The target was a monooxygenase from Actinomycetes.

Target sequence: MAEIPIPSREFRRVLGGFASGVTVITAMVDGVPVGMTCQSFFSLSLDPPLVAFSPSRRSASYPLIRQSGSFCVNILEASQQALCEQFSRTGTDKWKGVSWTTGVTGSPLLEGALASIDCRLDQELETGDHYLTIGRVVELDAVEGREPLLFFNGGYERLCSTAA

Starting antibody Fv, numbered sequentially along each chain: VH: QVQLVQSGAEVKKPGSSVKVSCKASGYTFTEDFIHWVRQAPGQGLEWMGIINPFNGNTYYNQRFKGRVTITADESTSTAYMELSSLRSEDTAVYYCARNSVDRGATDYWGQGTLVTVSS VL: DIVMTQTPLSLSVTPGQPASISCRSSQSLPGSLAIKRLHWYLQKPGQSPQLLIYKASNRASGVPDRFSGSGSGTDFTLKISRVEAEDVGVYYCMQFLPDQTTFGQGTKLEIK

A model of the two together, with the target as the first chain:
């Protein structure tokens, strides 16, 4: 019996209803910073402290992040849409005008981010057309008062004011 | 117990090179960074550089760039620091030290290696 | 380049009296990273440095509670509530950055 395929457009439409933050995954390879925008990030475990993200198998940046053996998850702040778009492009200088400090793994911690989660690469699984990459958290920090950049239905959003 | 055991004292001539070893035990060698730090007689601590033994990535104090090379051999759990083009002002005690990534601190130091550059 | 400035560079203290050592970084780190990257070491005569205080205020194992650390931003302080003879040595602050680790000049503590 042939199965009815799920059209990619319908898959994305339905899943776009799951609002998320946006991250930039950063690493250092042979003294050169690398990075990629990633929406598919989630918390995995408290003990041991694990997080996960799901890069495409077609990503040009992810093999470099794998090579480093460590990475930082930078949770983007509400005003960082331009930074998000900059790290999502291919064939450009993604690091033009970008400021960072060095995390304990050697991975860049992006200036202005809501939070940084510095990780060792723990495990990688092949899952269809993506990887599932698991990081063991070794340092994390968040800046009080910053709000997240959100992604919903293919567009960028911000938190609504909670004014009474 | 975490231990860092360094190679013995060396006497060198100006213009030569020295390579100091640091054998680590009591932890997983590739999980933590190794610093190299020196101390000239009567002087303070001077950071030379660091290596991540997992991937071989290094950072150097720019004061030493071009003269210092830091390497690691995972199979022997040993880090190395090589300083070339030696001068009399390179006479110092050279330390290795472990930076524990999980603790977030440099917590164990080797015993030090005296390198004397005779002029 | 980052500079860590310690004051004073030398202390002569009567046993039982307090001591205080300041460390100032030339560069501010964002968020709470400055606290997480600031450590204190004691080098006793003829010995390797040993970790005393890590992440600005946490005593390393075996360090007596007369030692305490505090500070934030660019300014950090090590205090000894009552100096004892075994406290003699040189105290260093260190800011850990994997690409630019920096020590202070050291503060020599002597018994008067």
């Amino acid at each position: 019996m042939a199965e009815i395929p799920i059209p990619s457009r319908e898959f994305r439409r339905v899943l776009g209803g799951f609002a998320s933050g946006v991250t930039v995954i950063t690493a250092m390879v042979d003294g050169v910073p690398v990075g990629m925008t990633c929406q598919s990030f989630f918390s995995l475990s408290l003990d041991p402290p694990l997080v996960a993200f799901s890069p495409s198998r077609r990503s040009a940046s992810y093999p470099l992040i794998r090579q480093s053996g460590s990475f930082c998850v930078n949770i983007l702040e509400a005003s960082q849409q331009a930074l998000c778009e900059q790290f999502s492009r291919t064939g450009t200088d993604k690091w033009k005008g970008v400021s960072w400090t060095t995390g304990v793994t050697g991975s860049p911690l992006l200036e202005g981010a809501l939070a940084s989660i510095d990780c060792r690469l723990d495990q990688e699984l092949e899952t269809g057309d993506h990887y599932l990459t698991i990081g063991r958290v070794v340092e994390l920090d968040a800046v009080e008062g910053r709000e997240p950049l959100l992604f919903f239905n293919g567009g960028y959003e911000r938190l609504c004011s909670t004014a009474a | 117990q975490v231990q860092l055991v360094q190679s013995g004292a060396e006497v060198k001539k100006p213009g030569s090179s020295v390579k100091v070893s640091c054998k680590a035990s009591g932890y997983t060698f590739t999980e933590d960074f190794i610093h190299w730090v020196r101390q000239a007689p009567g002087q303070g601590l001077e950071w030379m550089g660091i290596i991540n033994p997992f991937n071989g990535n290094t950072y150097y104090n720019q004061r030493f760039k071009g003269r210092v090379t830091i390497t690691a051999d995972e199979s022997t759990s040993t880090a190395y620091m090589e300083l070339s083009s030696l001068r009399s002002e390179d006479t110092a005690v050279y330390y290795c030290a472990r930076n524990s990534v999980d603790r977030g601190a440099t917590d164990y130091w080797g015993q030090g290696t005296l390198v004397t550059v005779s002029s | 380049d980052i500079v860590m400035t310690q004051t004073p560079l030398s202390l002569s203290v009567t046993p039982g009296q307090p001591a205080s050592i300041s460390c100032r970084s030339s560069q501010s780190l964002p968020g709470s990273l400055a606290i997480k990257r600031l450590h204190w070491y004691l080098q006793k005569p003829g010995q390797s440095p040993q970790l005393l205080i890590y992440k600005a205020s946490n005593r390393a194992s075996g360090v007596p509670d007369r030692f305490s650390g505090s500070g934030s931003g660019t300014d950090f302080t090590l205090k000894i509530s009552r100096v004892e003879a075994e406290d003699v040595g040189v105290y260093y602050c260190m800011q850990f950055l994997p690409d630019q680790t920096t020590f202070g000049q050291g503060t020599k503590l002597e018994i008067k």

All structures and outcomes described here were computed predictions, not experimental measurements.

## Step 1: Phe33Asp + Ser32His + Arg37Val

The starting design, which served as the first reference, had no reliably modelled position on the target, so its contacts were unknown. Heavy-chain Phe33Asp was combined with light-chain Ser32His + Arg37Val. The variant scored below the reference and was also placed uncertainly.

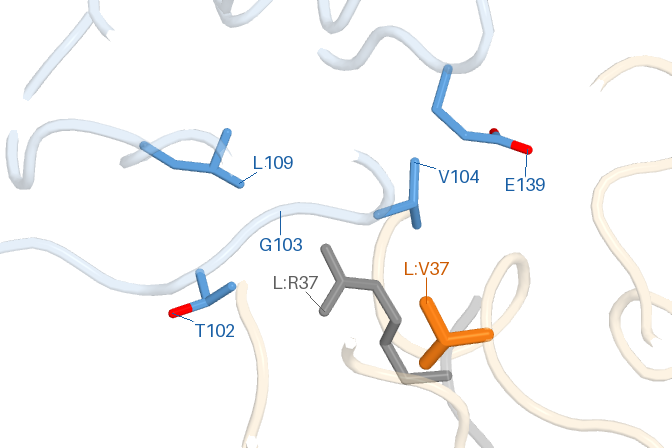
Light-chain Arg37Val, with the old side chain in gray, the new one in orange, and target residues including Thr102, Val104 and Glu139 in blue. Only one of the repeated predictions is pictured each time, with dashes for its possible hydrogen bonds; a bond that most other predictions lack is treated as absent in the text.

## Step 2: Asn55His + Pro30Lys + Lys36Val

Heavy-chain Asn55His came with light-chain Pro30Lys + Lys36Val, in effect moving a positive charge along CDR-L1. Predicted binding was weaker. Without a dependable structure, the cause stayed open.

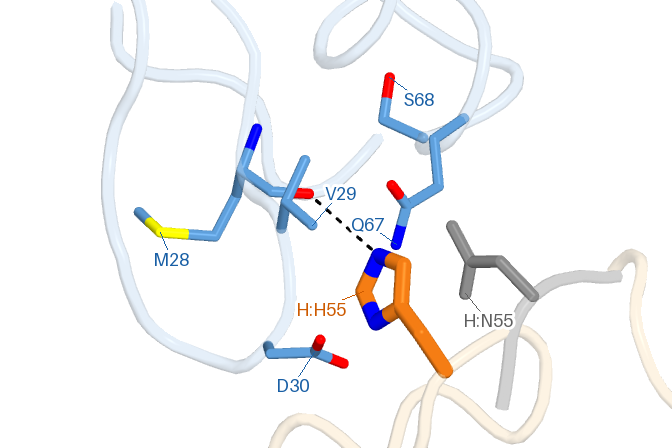
Heavy-chain Asn55His with target residues including Met28, Asp30 and Ser68.

## Step 3: Tyr59Ile

Heavy-chain Tyr59Ile replaced an aromatic ring in CDR-H2 with a branched aliphatic side chain. The design ranked lower, and its binding mode remained unresolved.

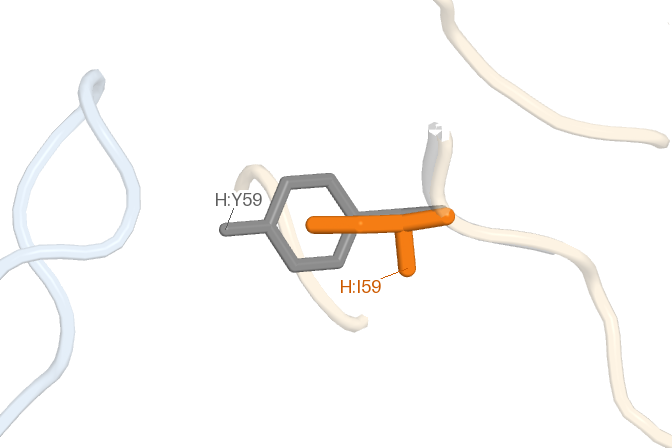
Heavy-chain Tyr59Ile, with the old binder overlaid on the new pose and no target residue near enough to draw.

## Step 4: Asn55Tyr

In the same loop, heavy-chain Asn55Tyr exchanged a small amide for a bulky ring. This variant was predicted to bind worse, with no trustworthy contacts to show why.

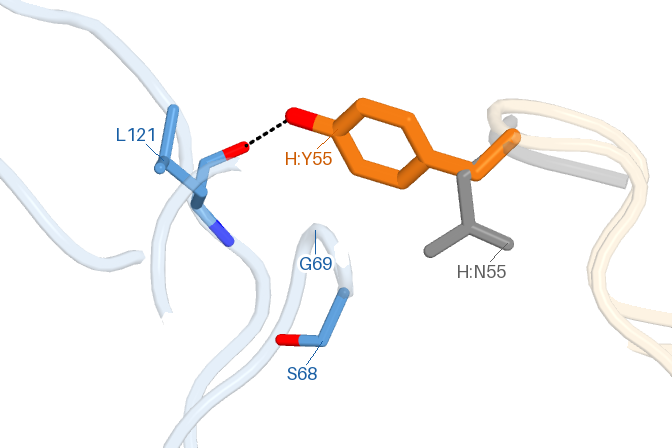
Heavy-chain Asn55Tyr with target Ser68, Gly69 and Leu121, the old binder overlaid on the new pose.

## Step 5: Glu31Trp + Asn55Tyr + Pro30Leu

Heavy-chain Glu31Trp + Asn55Tyr and light-chain Pro30Leu added hydrophobic bulk to three loops. The combination scored below the reference, and the antibody still found no definite site.

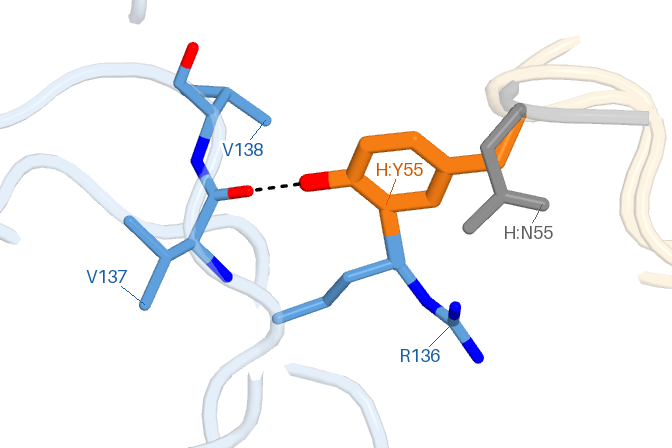
Heavy-chain Asn55Tyr with target Arg136, Val137 and Val138, the old binder overlaid on the new pose.

## Step 6: Tyr59Met

Heavy-chain Tyr59Met put a flexible, nonpolar side chain in place of the ring. Predicted binding weakened, and the complex was too uncertain to interpret.

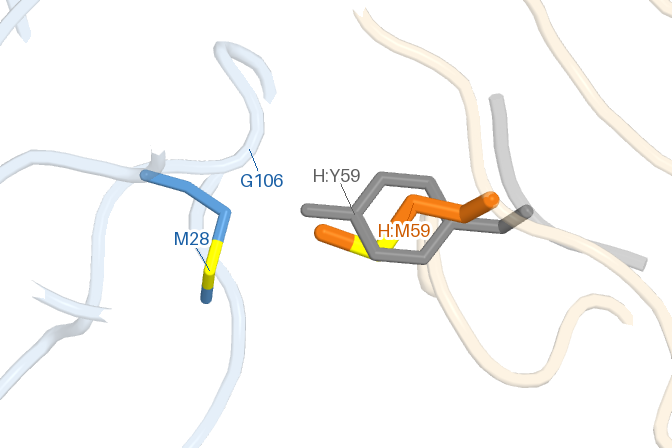
Heavy-chain Tyr59Met with target Met28 and Gly106.

## Step 7: Ala105Ile

Heavy-chain Ala105Ile enlarged a small side chain in CDR-H3. The variant ranked far higher and became the reference.

The antibody now had a well-defined position on the target, yet Ile105 made no consistent contact with it. The effect was presumably indirect: a larger, β-branched residue may have steadied CDR-H3 or its fit against the light chain.

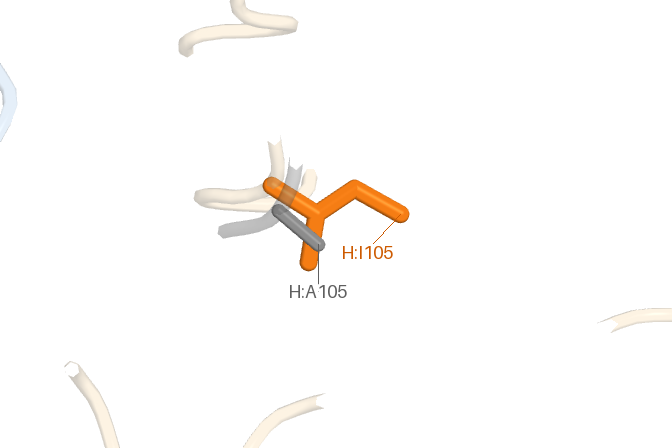
Heavy-chain Ala105Ile, with no target residue near enough to draw.

## Step 8: Ile35Asn

Light-chain Ile35Asn made a CDR-L1 position polar where the isoleucine had no lasting target contact. The ranking hardly moved, and Ile35 stayed. Asparagine did not engage the target either, which probably explained the tolerance.

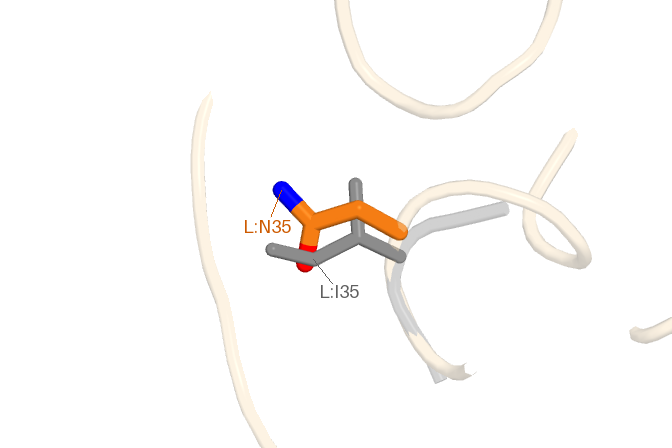
Light-chain Ile35Asn, with no target residue in drawing range.

## Step 9: Asn55Thr

Heavy-chain Asn55Thr replaced an amide that hydrogen-bonded to the backbone of target Ser68. Predicted binding was far weaker.

Threonine rested against Ser68 without forming the bond, and heavy-chain Phe54 lost its contact with target Gly69. The shorter, branched side chain likely could not reach the backbone in the same way, loosening this part of CDR-H2.

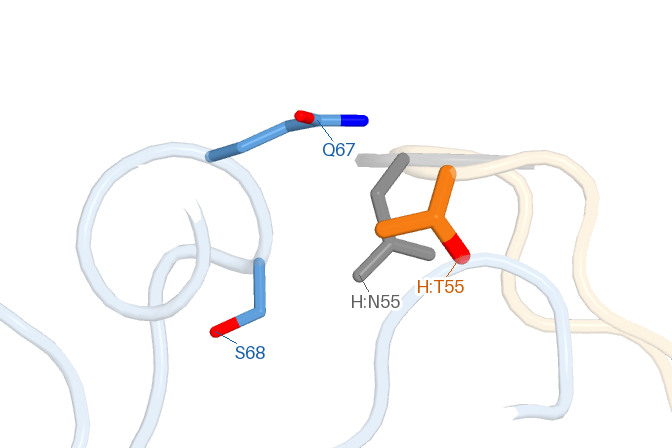
Heavy-chain Asn55Thr with target Gln67 and Ser68.

## Step 10: Tyr59His

Heavy-chain Tyr59His shrank a ring that only grazed target Met28 and Gly106. It scored below the reference.

Histidine held no regular contact, although light-chain Pro98 gained packing against target Gly106. Since isoleucine and methionine had also ranked lower here in the starting background, tyrosine's long, hydroxyl-tipped ring may have mattered more than aromaticity or hydrophobicity alone.

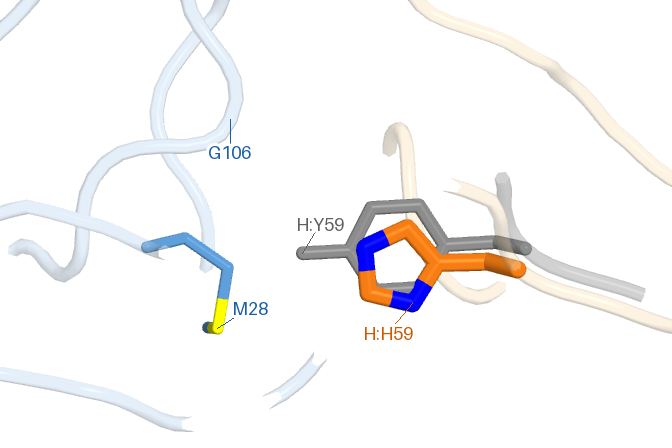
Heavy-chain Tyr59His with target Met28 and Gly106.

## Step 11: Phe33Thr + Tyr59Gln + Asp102Ser

Next came heavy-chain Phe33Thr + Tyr59Gln + Asp102Ser. In the reference, Phe33 lay against target Thr105, Tyr59 brushed target Met28 and Gly106, and Asp102 formed salt bridges with target Arg120 and Arg136. The variant ranked far lower.

It could no longer be placed reliably. Removing aromatic packing and charge pairing together was a plausible cause, though no single substitution could be blamed.

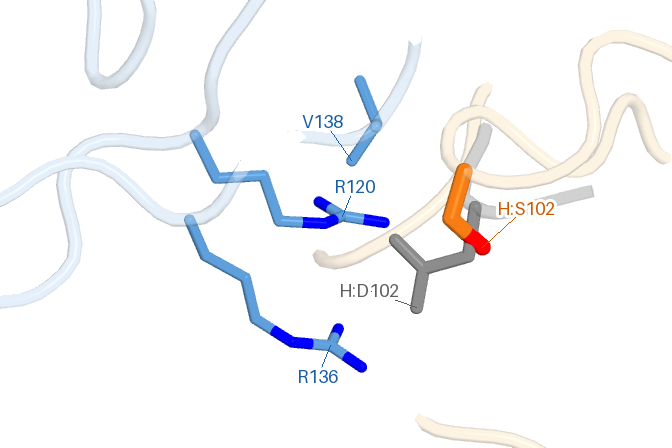
Heavy-chain Asp102Ser with target Arg120, Arg136 and Val138, the variant overlaid on the earlier design's pose.

## Step 12: Glu31Arg

Heavy-chain Glu31Arg reversed the charge of a CDR-H1 residue whose backbone hydrogen-bonded to target Arg120. The design was predicted to bind better and became the reference, carrying Arg31 alongside heavy-chain Ile105.

The backbone bond survived, and the new arginine packed against Arg120 despite their like charges. Arginines can stack their flat guanidinium groups, so the added packing may have outweighed the repulsion, particularly with acidic antibody residues nearby.

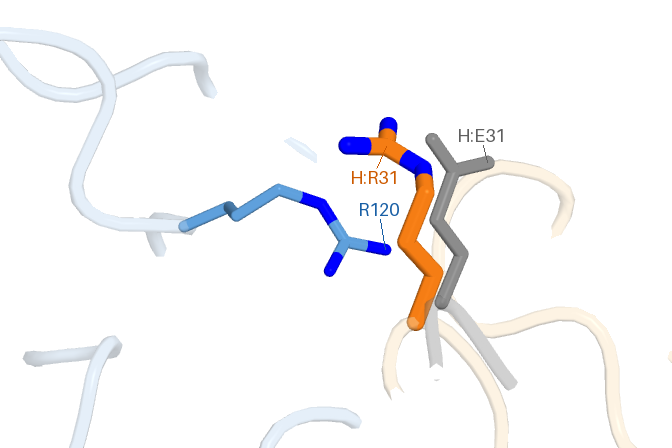
Heavy-chain Glu31Arg with target Arg120.

## Step 13: Asn52Ile

Heavy-chain Asn52Ile changed a CDR-H2 residue with no persistent target contact. The result scored far below the reference.

Isoleucine just reached target Thr105, and the surrounding contacts shifted. Heavy-chain Phe54 left target Ser68, and heavy-chain Val101 traded target Thr105 for Val138. Heavy-chain Phe33 picked up target Val104, while light-chain Leu33 met target Asp141. Asn52 may have supported the loop's shape from within, a role the new contacts apparently could not replace.

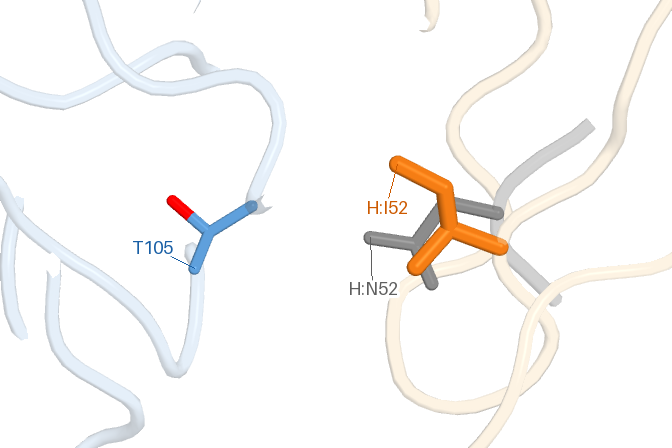
Heavy-chain Asn52Ile with target Thr105.

## Step 14: Phe33Trp

Heavy-chain Phe33Trp enlarged the ring that sat against target Thr105. Predicted binding was essentially unchanged, so Phe33 was kept.

Tryptophan instead hydrogen-bonded to the backbone of target Val104 and leaned on Gly106. This looked like an even trade, suggesting room for either aromatic residue.

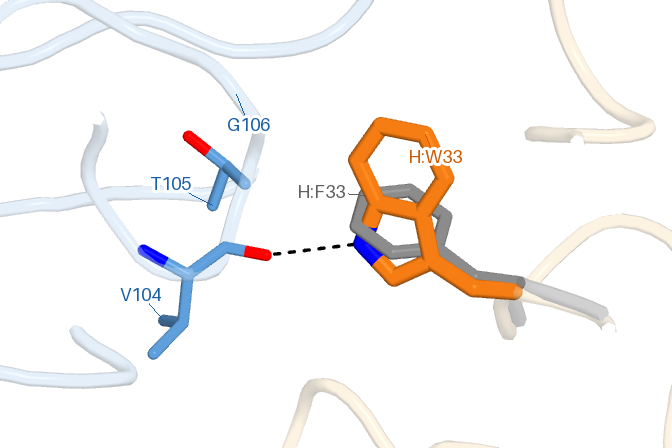
Heavy-chain Phe33Trp with target Val104, Thr105 and Gly106.

## Step 15: Arg31Glu + Ser100Asn + Arg103Leu

Heavy-chain Arg31Glu + Ser100Asn + Arg103Leu reverted the arginine lying against target Arg120 and altered two CDR-H3 residues that made no sustained contact. The design ranked lower.

Glu31 kept the backbone hydrogen bond but lost the packing, while Asn100 and Leu103 remained unengaged. The reversion fitted the lesson of step 12, although the CDR-H3 substitutions could also have contributed.

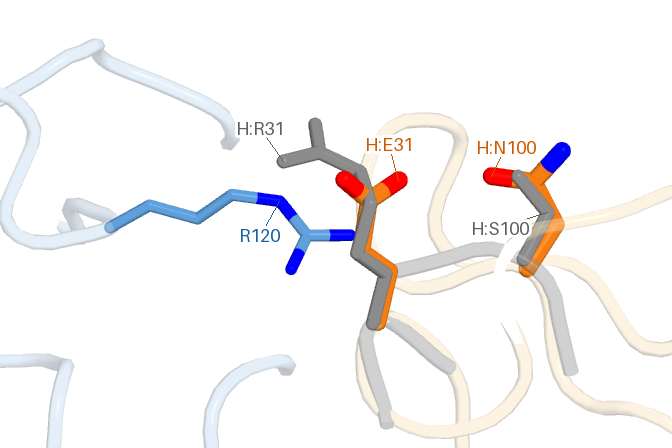
Heavy-chain Arg31Glu + Ser100Asn with target Arg120.

## Step 16: Thr58Ile + Ser32Asn + Asp99Ser

Heavy-chain Thr58Ile was joined by light-chain Ser32Asn + Asp99Ser. Thr58 had no stable target contact, and Ser32 hydrogen-bonded to target Asp141 through both backbone and side chain. Asp99 packed against and hydrogen-bonded to target Thr102. Predicted binding was stronger, and all three substitutions entered the reference.

Ile58 still did not engage the target, and Asn32 kept only the backbone bond. Ser99 preserved the interactions with Thr102 and added a bond from its own backbone. On the heavy chain, Asn57 gained packing against target Met28, while Tyr59 settled against target Thr102 and hydrogen-bonded to the backbone of target Gly106. A smaller, neutral residue beside Thr102 or an adjusted CDR-H2 might have allowed a closer fit, but the contributions could not be separated.

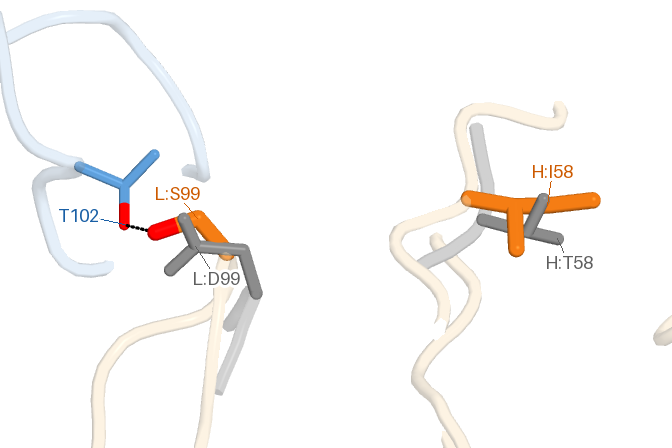
Light-chain Asp99Ser and heavy-chain Thr58Ile with target Thr102.

## The resulting design

The best design came from step 16 and ranked far above the start, with a confidently predicted interface. It carried heavy-chain Glu31Arg + Thr58Ile + Ala105Ile and light-chain Ser32Asn + Asp99Ser.

Final sequence: VH: QVQLVQSGAEVKKPGSSVKVSCKASGYTFTRDFIHWVRQAPGQGLEWMGIINPFNGNIYYNQRFKGRVTITADESTSTAYMELSSLRSEDTAVYYCARNSVDRGITDYWGQGTLVTVSS VL: DIVMTQTPLSLSVTPGQPASISCRSSQSLPGNLAIKRLHWYLQKPGQSPQLLIYKASNRASGVPDRFSGSGSGTDFTLKISRVEAEDVGVYYCMQFLPSQTTFGQGTKLEIK

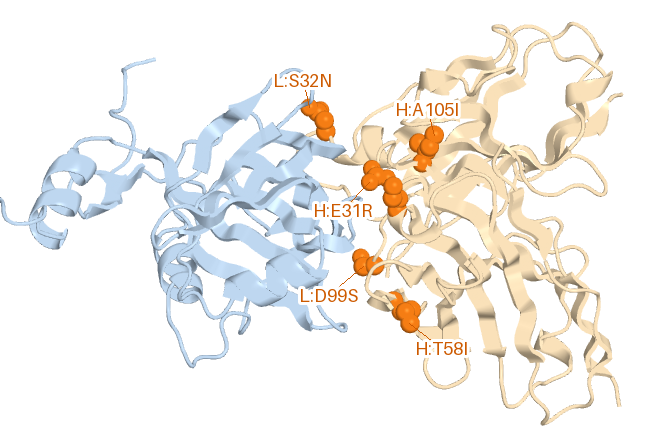
The whole final complex, with the target in pale blue, the binder in pale orange and side chains that differ from the start as orange spheres.

## What this target wanted

Around target Arg120, the predictions favored a design with acidic side chains at heavy-chain Asp32 and Asp102, plus packing from heavy-chain Arg31 and Val101. The target stretch from Thr102 to Gly106 was covered by rings: heavy-chain Phe33 (or tryptophan) and Tyr59, and light-chain Phe96 and Pro98, with the small, polar light-chain Ser99 alongside.

The amides of heavy-chain Asn55 and Asn57 bonded to the target backbone at Ser68 and around Asp30, respectively. Positive charges at light-chain Lys36 and Arg37 paired with target Asp141 and Glu139, though neither was tested alone. Away from direct contact, isoleucine was strongly favored over alanine at heavy-chain position 105.

The predictions argued against the replacements tried for heavy-chain Asn52, Asn55 and Tyr59, and against stripping aromatic and acidic contacts together. They also favored caution with residues that seemed idle, since heavy-chain positions 52 and 105 had large effects with little or no target contact.